# Reading an antibody interface on a phage tail protein

The target was a phage tail protein from Lactobacillaceae, and the sequence used may represent a single domain. Its binding site centred on a helical stretch with both acidic and nonpolar side chains, bordered by strands and loops.

Target sequence: MTVKKATDKFEFGGLQLDLKLTGSSVLNIEKRLGKSMMSLFMSADGGMKLPPLNEMLIVLQGANQTHGITDDKIIKAFDKYYEAGNVPMDLFSVLTDLFQESGFFGKTDSASKTTTESEPTLDSEPANTDSKL

The binder was an antibody Fv, starting from: VH: QVQLVQSGAEVKKPGSSVKVSCKASGGTLINTAFSWVRQAPGQGLEYLGYIYFFVGYTNYNEKFKGRVTITADKSTSTAYMELSSLRSEDTAVYYCARVDYRYLRPYESSYVWGQGTMVTVSS VL: DVVMTQSPLSLPVTLGQPASISCRSSQSLPSVRPPKGLNWFQQRPGQSPRRLIYKVSSRASGVPDRFSGSGSGTDFTLKISRVEAEDVGVYYCMQDTQYPYTFGQGTKLEIK

Predicted complex (target, then binder):
Amino acid sequence: MTVKKATDKFEFGGLQLDLKLTGSSVLNIEKRLGKSMMSLFMSADGGMKLPPLNEMLIVLQGANQTHGITDDKIIKAFDKYYEAGNVPMDLFSVLTDLFQESGFFGKTDSASKTTTESEPTLDSEPANTDSKL
Amino acid sequence: QVQLVQSGAEVKKPGSSVKVSCKASGGTLINTAFSWVRQAPGQGLEYLGYIYFFVGYTNYNEKFKGRVTITADKSTSTAYMELSSLRSEDTAVYYCARVDYRYLRPYESSYVWGQGTMVTVSS
Amino acid sequence: DVVMTQSPLSLPVTLGQPASISCRSSQSLPSVRPPKGLNWFQQRPGQSPRRLIYKVSSRASGVPDRFSGSGSGTDFTLKISRVEAEDVGVYYCMQDTQYPYTFGQGTKLEIK
């Protein structure tokens, strides 16, 4: 599949989000995090980790294409999301699905997400930081 | 396609422990959870807990908290459930189930069950 | 804990006739958290369970269309439009919306 042509619809604590992970959204998210998006999911020993909630909310907010969704709205929506029985691990699963569907982890075929590809160059190559491409 | 193969039947004394393995083959594993469910003879299904395989996040049914430990070994694609301080009431078939949730389009899930492991606790 | 209550617990059915199994939860099961929700499992004699229905009404892959699920809030139903001999077994509802996840007591479907 080429890069997703449409957003992923996600109802989050009463908000109707349209998620799409583009090169520009990754750049903006990483600027806000102060670190690479790959480091969110990687522990120092090379395993995987559940990122802090605030970092996951930054990614969610930055991936959302719906206008007018502020950090305050995202935080309030998380309270409703949690009250409905969801936990941070559920949000982690949404984000990794988004990354996988967006090709951020490499090929999107069901058999081999990252094993055969060089990882997305967006993380390892200094993108043109003064342009979106 | 995913297949789950569990370790063989066990006979245990009260007060001892049992560790059941569940080996997975195939599939992508990032968001995979392994659930453990038991069924006493002639009875219904009872949930013990789960582990998200790669991150190691666990949750236990409070009924079994303190006696159950669920772990994962990524190098062998195997999940484990250990139940300690065994009682005769723990005699049951123990199932593992692999659960893959899709949280984005379309919202779907799948469940694949192991063959079950009979654990008999007798004095 | 969310208690799941099935009715009936024993269901003798004539081949070719419809069957209906009820499941009631002690708390409303939120429908706003897909892919989770109310599940139905089938356990044939001597076999591991298999999932028939997830998310209240979605059939799992390979499940015949004679099986359907419906319901909302606290009340859910599994229907079999025409019972076949291979449908003998125990049927469980299960909720995965709130931890701990819980099963109903099971409904044993038998051919009269």

None of these antibodies was made or assayed, and all structures and binding outcomes are predictions. Numbering runs sequentially along each chain. Antibody residues carry a VH or VL label, while unlabelled residues belong to the target. Each mutant was compared with the baseline, the best design up to that point.

## 1. VH phenylalanine 54 to leucine

If tested, this mutant would be expected to come out ahead of the starting design. In CDR-H2, VH Phe54 had rested against Met48, on a target loop. Leucine kept that contact and added a backbone-to-backbone hydrogen bond with Met48, although VH Ile30 lost touch with Thr96. The smaller side chain may have let the two backbones meet. This mutant became the baseline.

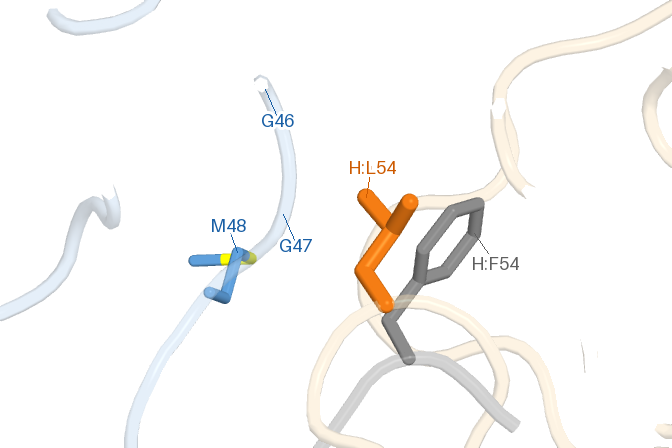
VH phenylalanine 54 (gray) to leucine (orange), with target residues Gly46, Gly47 and Met48 in blue. Only one of the repeated predictions is pictured each time, with dashes for its possible hydrogen bonds; the text counts only contacts that most of the models share.

## 2. VH isoleucine 30 to valine

This change is worth a look because it did not move predicted binding. VH Ile30, in CDR-H1, touched Met48, Gln100 and Phe105, whereas valine, one carbon smaller, reached only Gln100. The lost contacts apparently contributed little. The baseline kept isoleucine.

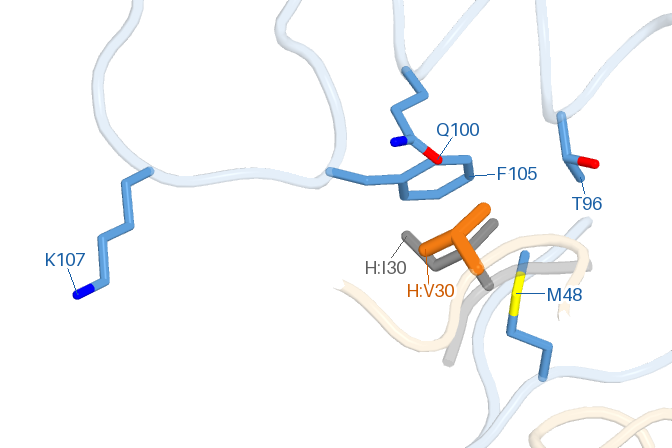
VH isoleucine 30 to valine, with Met48, Gln100 and Phe105.

## 3. VH tyrosine 103 to proline

Modelled engagement of the target intensified with proline here. VH Tyr103, in CDR-H3, had hydrogen-bonded to Asp90 and, through its backbone, to Asp97. Proline gave up both bonds and sat against Ser93, Val94 and Asp97 on the helix.

Meanwhile, VH Arg102 gained packing and a salt bridge with Asp97, and VH Asn31 gained a hydrogen bond to Ser93. Proline's ring restricts the backbone, so it may have held the loop in a shape that suited its neighbours. The change was carried forward.

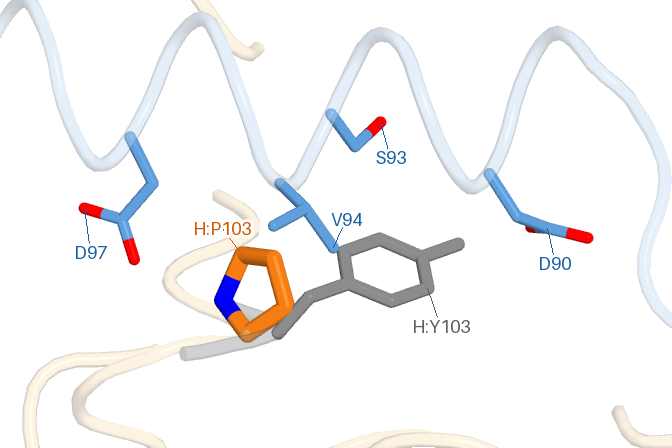
VH tyrosine 103 to proline, with Asp90, Ser93, Val94 and Asp97.

## 4. VL lysine 36 to arginine

Predicted binding by this mutant resembled that of the baseline. Both lysine and arginine formed a salt bridge from CDR-L1 to Asp90, suggesting that either positive side chain could serve. Lysine stayed.

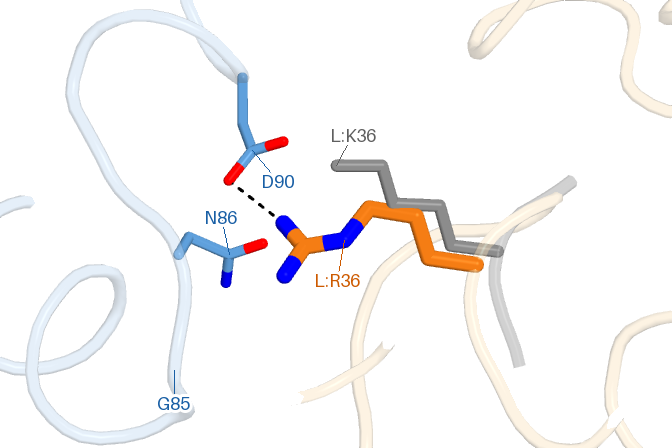
VL lysine 36 to arginine, with Gly85, Asn86 and Asp90.

## 5. VH leucine 104 to tyrosine

In this mutant, computed recognition of the target was far poorer. VH Leu104, in CDR-H3, had nestled between the strands and the helix, among Asp8, Phe10, Leu19, Val94 and Leu98. Tyrosine hydrogen-bonded to the backbone of Leu19 but lost contact with Asp8, Phe10 and Val94.

The antibody shifted and, despite some new contacts elsewhere, lost the salt bridge from VH Arg105 to Asp8. The large ring with its polar tip probably fitted this mostly nonpolar pocket badly. Leucine was retained.

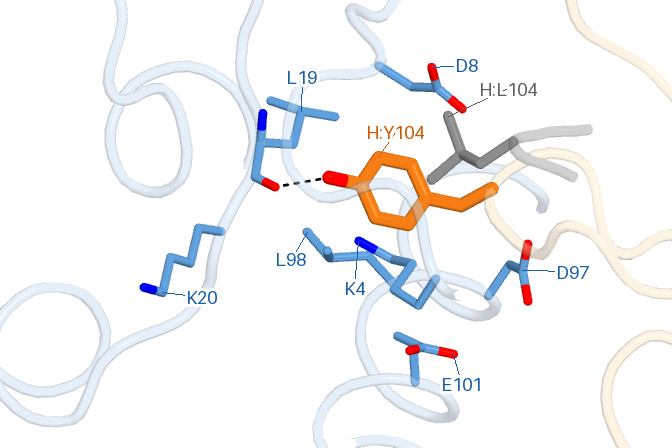
VH leucine 104 to tyrosine, with Asp8, Leu19, Asp97 and Leu98.

## 6. VH leucine 104 to isoleucine

With isoleucine in place, predicted binding fell. It preserved the backbone hydrogen bond to Asp97 but no longer reached Phe10 or Leu19, and CDR-H1 lost contacts with Met48 and Ser93. Isoleucine matches leucine in size but branches closer to the backbone, so the pocket seemed to care about shape as well as greasiness. The baseline was unchanged.

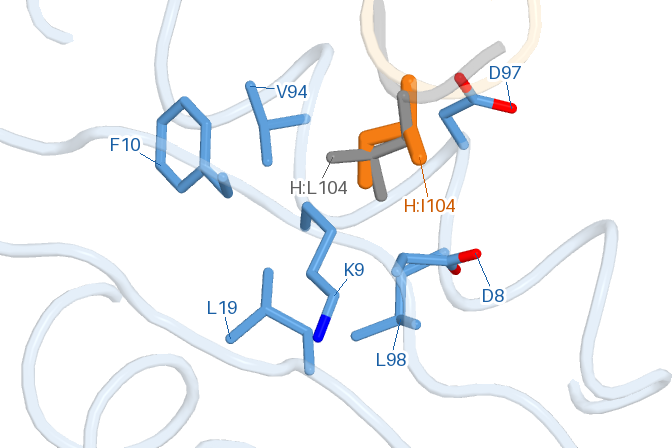
VH leucine 104 to isoleucine, with Phe10, Leu19, Val94 and Leu98.

## 7. VH asparagine 31 to serine

In a test, this mutant would be expected to finish level with the baseline. VH Asn31, in CDR-H1, hydrogen-bonded to Thr96 and to both the side chain and backbone of Ser93. Serine kept only the bond to Thr96. The others may have been worth little, as often happens when water can replace a polar partner. Asparagine remained.

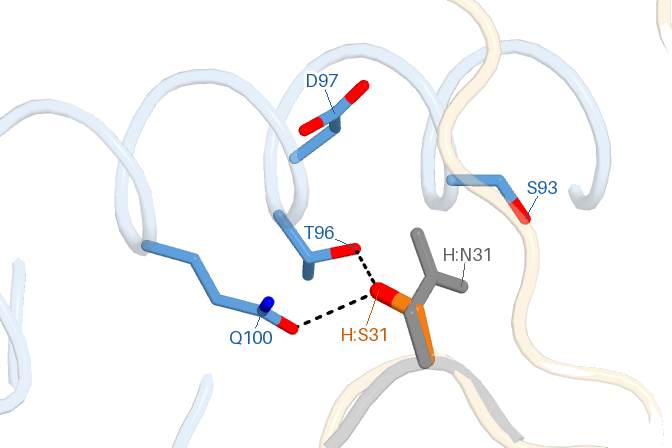
VH asparagine 31 to serine, with Ser93, Thr96 and Asp97.

## 8. VL arginine 33 to valine

This swap merits a look because it left predicted binding about where it was. VL Arg33, in CDR-L1, had only grazed Asn86. Valine lay against Phe10, Tyr81 and Asp90, and its backbone hydrogen-bonded to Asn86. The contacts do not explain why this brought no gain. The change was not kept.

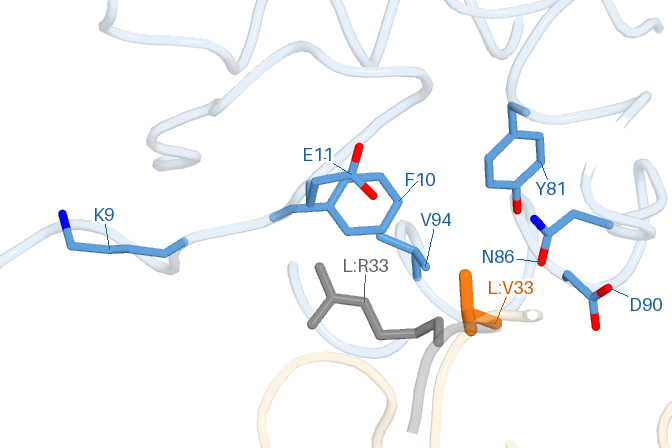
VL arginine 33 to valine, with Phe10, Tyr81, Asn86 and Asp90.

## 9. VH arginine 102 to serine

Modelled engagement by this mutant waned sharply. From CDR-H3, VH Arg102 had formed salt bridges with both Asp97 and Glu101, a helical turn apart. Short, neutral serine made no lasting contact, and the antibody adopted a different pose. Arginine's reach and charge probably anchored the loop on this acidic patch, and it stayed in the baseline.

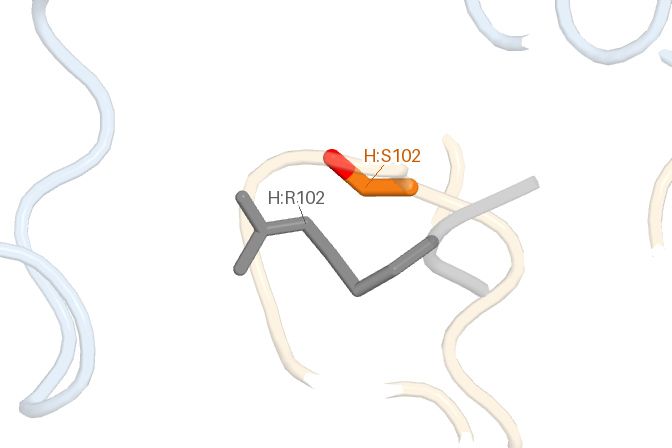
VH arginine 102 to serine, with the old binder superimposed on the new pose.

## 10. VH glutamate 108 to lysine

Predicted binding by the lysine mutant surpassed that of the baseline. VH Glu108, also in CDR-H3, had held a negative charge close to the similarly charged Glu101. Lysine formed a salt bridge with that residue, and the pose shifted. Replacing repulsion with attraction was the likely source of the gain. This became the new baseline.

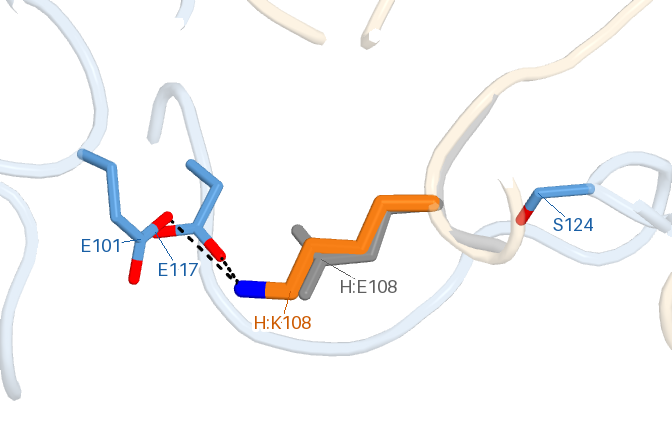
VH glutamate 108 to lysine, with Glu101, Glu117 and Ser124, and the old binder superimposed on the new pose.

## 11. VH proline 103 to tyrosine

With tyrosine restored, computed recognition was far poorer. It regained its hydrogen bonds to Asp90 and Asp97, but the antibody moved and its neighbours lost packing: VH Arg102 and VH Arg105 against Asp97, and VH Leu104 against Leu19. As in mutant 3, this position's effect on the surrounding loop seemed to outweigh its own hydrogen bonds. Proline was retained.

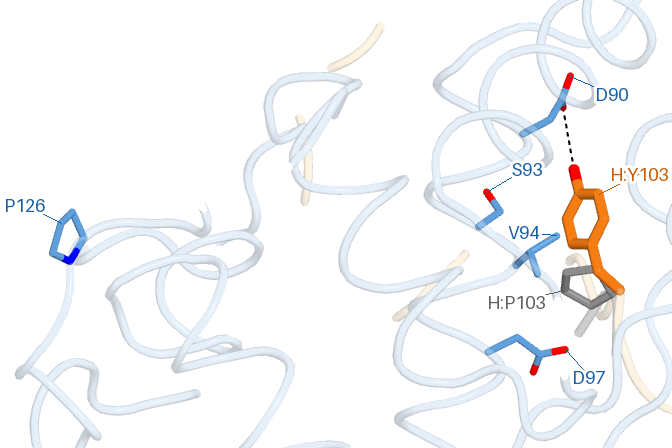
VH proline 103 to tyrosine, with Asp90, Ser93, Val94 and Asp97.

## 12. VH leucine 54 to isoleucine

With isoleucine at this position, predicted binding dropped. The side chain still touched Met48, but the bond between their backbones disappeared. The pose shifted, and VH Lys74, in the framework, lost contact with Gly47. Branching near the backbone may have hindered a close approach to the target loop, much as phenylalanine's bulk might have. Leucine stayed.

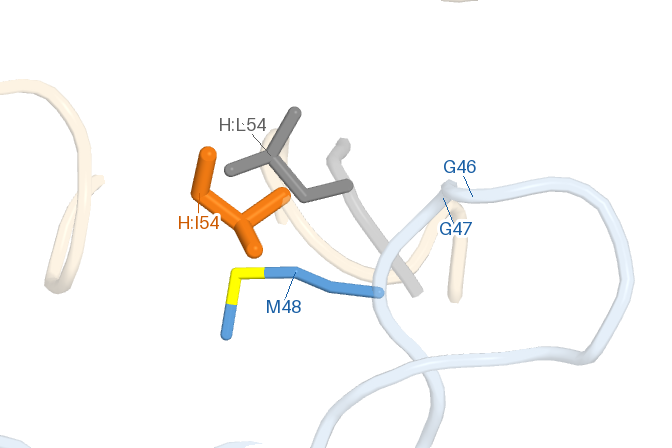
VH leucine 54 to isoleucine, with Gly46, Gly47 and Met48.

## 13. VH asparagine 31 to threonine

If tested, the threonine mutant would be expected to match the baseline. The pose shifted, and threonine simply leaned on Thr96, making none of asparagine's hydrogen bonds to Ser93 or Thr96. Together with the serine mutant, this suggested that those bonds were dispensable. The baseline kept asparagine.

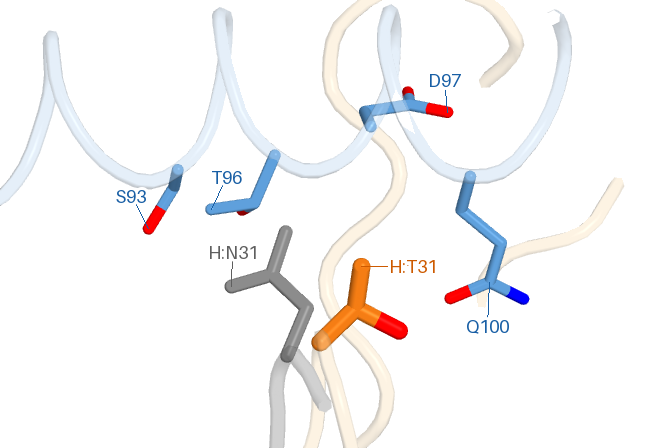
VH asparagine 31 to threonine, with Ser93, Thr96 and Asp97.

## 14. VL arginine 59 to lysine

This change deserves a brief look because it had no clear effect on predicted binding. Neither residue made a stable contact from this CDR-L2 position, and both are positive, which may explain the tie despite a shift in pose. Arginine remained.

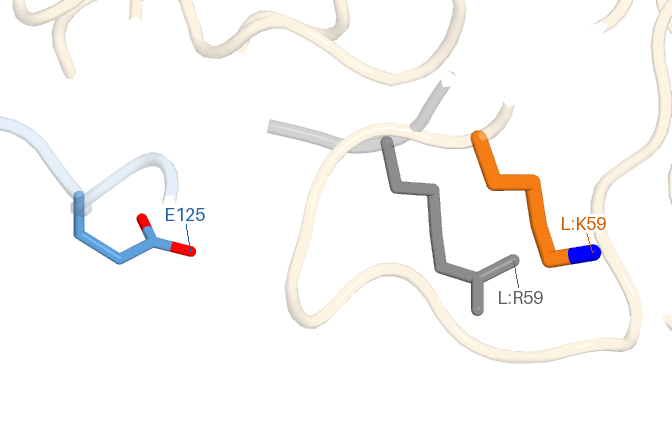
VL arginine 59 to lysine, with Glu125.

## 15. VL valine 32 to aspartate

Modelled engagement by this mutant persisted essentially unchanged. VL Val32, in CDR-L1, brushed Glu11 and Asn86, while aspartate, in a shifted pose, brushed only Glu11. That contact was probably too slight for the like charges to matter. The change was not carried forward.

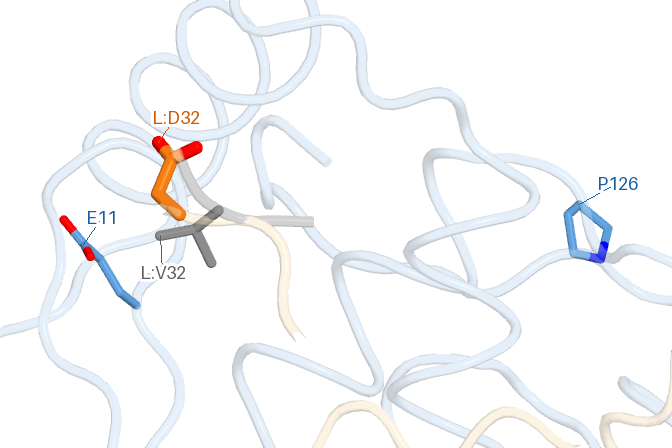
VL valine 32 to aspartate, with Glu11 and Pro126.

## The resulting design

Mutant 10 was the best overall, with far better predicted binding than the start. It combined three VH changes: phenylalanine 54 to leucine, tyrosine 103 to proline and glutamate 108 to lysine. Its interface was modelled with confidence.

Final sequence: VH: QVQLVQSGAEVKKPGSSVKVSCKASGGTLINTAFSWVRQAPGQGLEYLGYIYFLVGYTNYNEKFKGRVTITADKSTSTAYMELSSLRSEDTAVYYCARVDYRPLRPYKSSYVWGQGTMVTVSS VL: DVVMTQSPLSLPVTLGQPASISCRSSQSLPSVRPPKGLNWFQQRPGQSPRRLIYKVSSRASGVPDRFSGSGSGTDFTLKISRVEAEDVGVYYCMQDTQYPYTFGQGTKLEIK

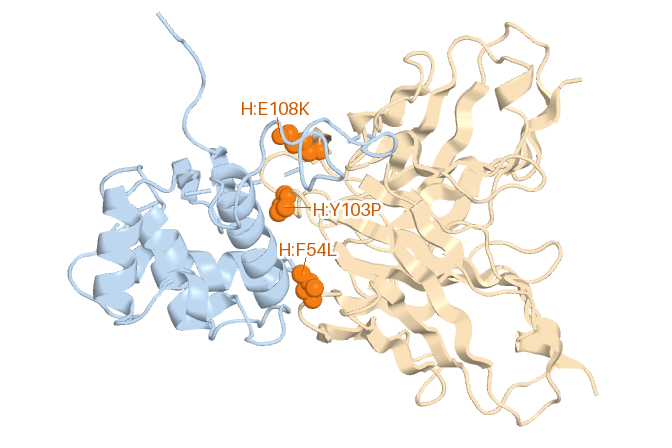
The whole final complex, with the target in pale blue, the binder in pale orange and the changed side chains as orange spheres.

## What this target wants from a binder

The predictions favored a positively charged CDR-H3 facing Asp97 and Glu101, with arginine at VH 102 and lysine at VH 108. VH Arg105 also bridged those acids and Asp8, although it was never varied. Within the same loop, they favored proline at VH 103 against the helix and leucine at VH 104 in the pocket lined by Phe10, Leu19, Val94 and Leu98. In CDR-H2 they favored leucine at VH 54, the only residue tried there that paired backbones with Met48.

The models argued against serine at VH 102, negative charge at VH 108, tyrosine at VH 103 or 104, phenylalanine at VH 54, and even isoleucine in place of either leucine. VH 30 and 31 and the sampled VL positions tolerated the changes tried, with no predicted benefit.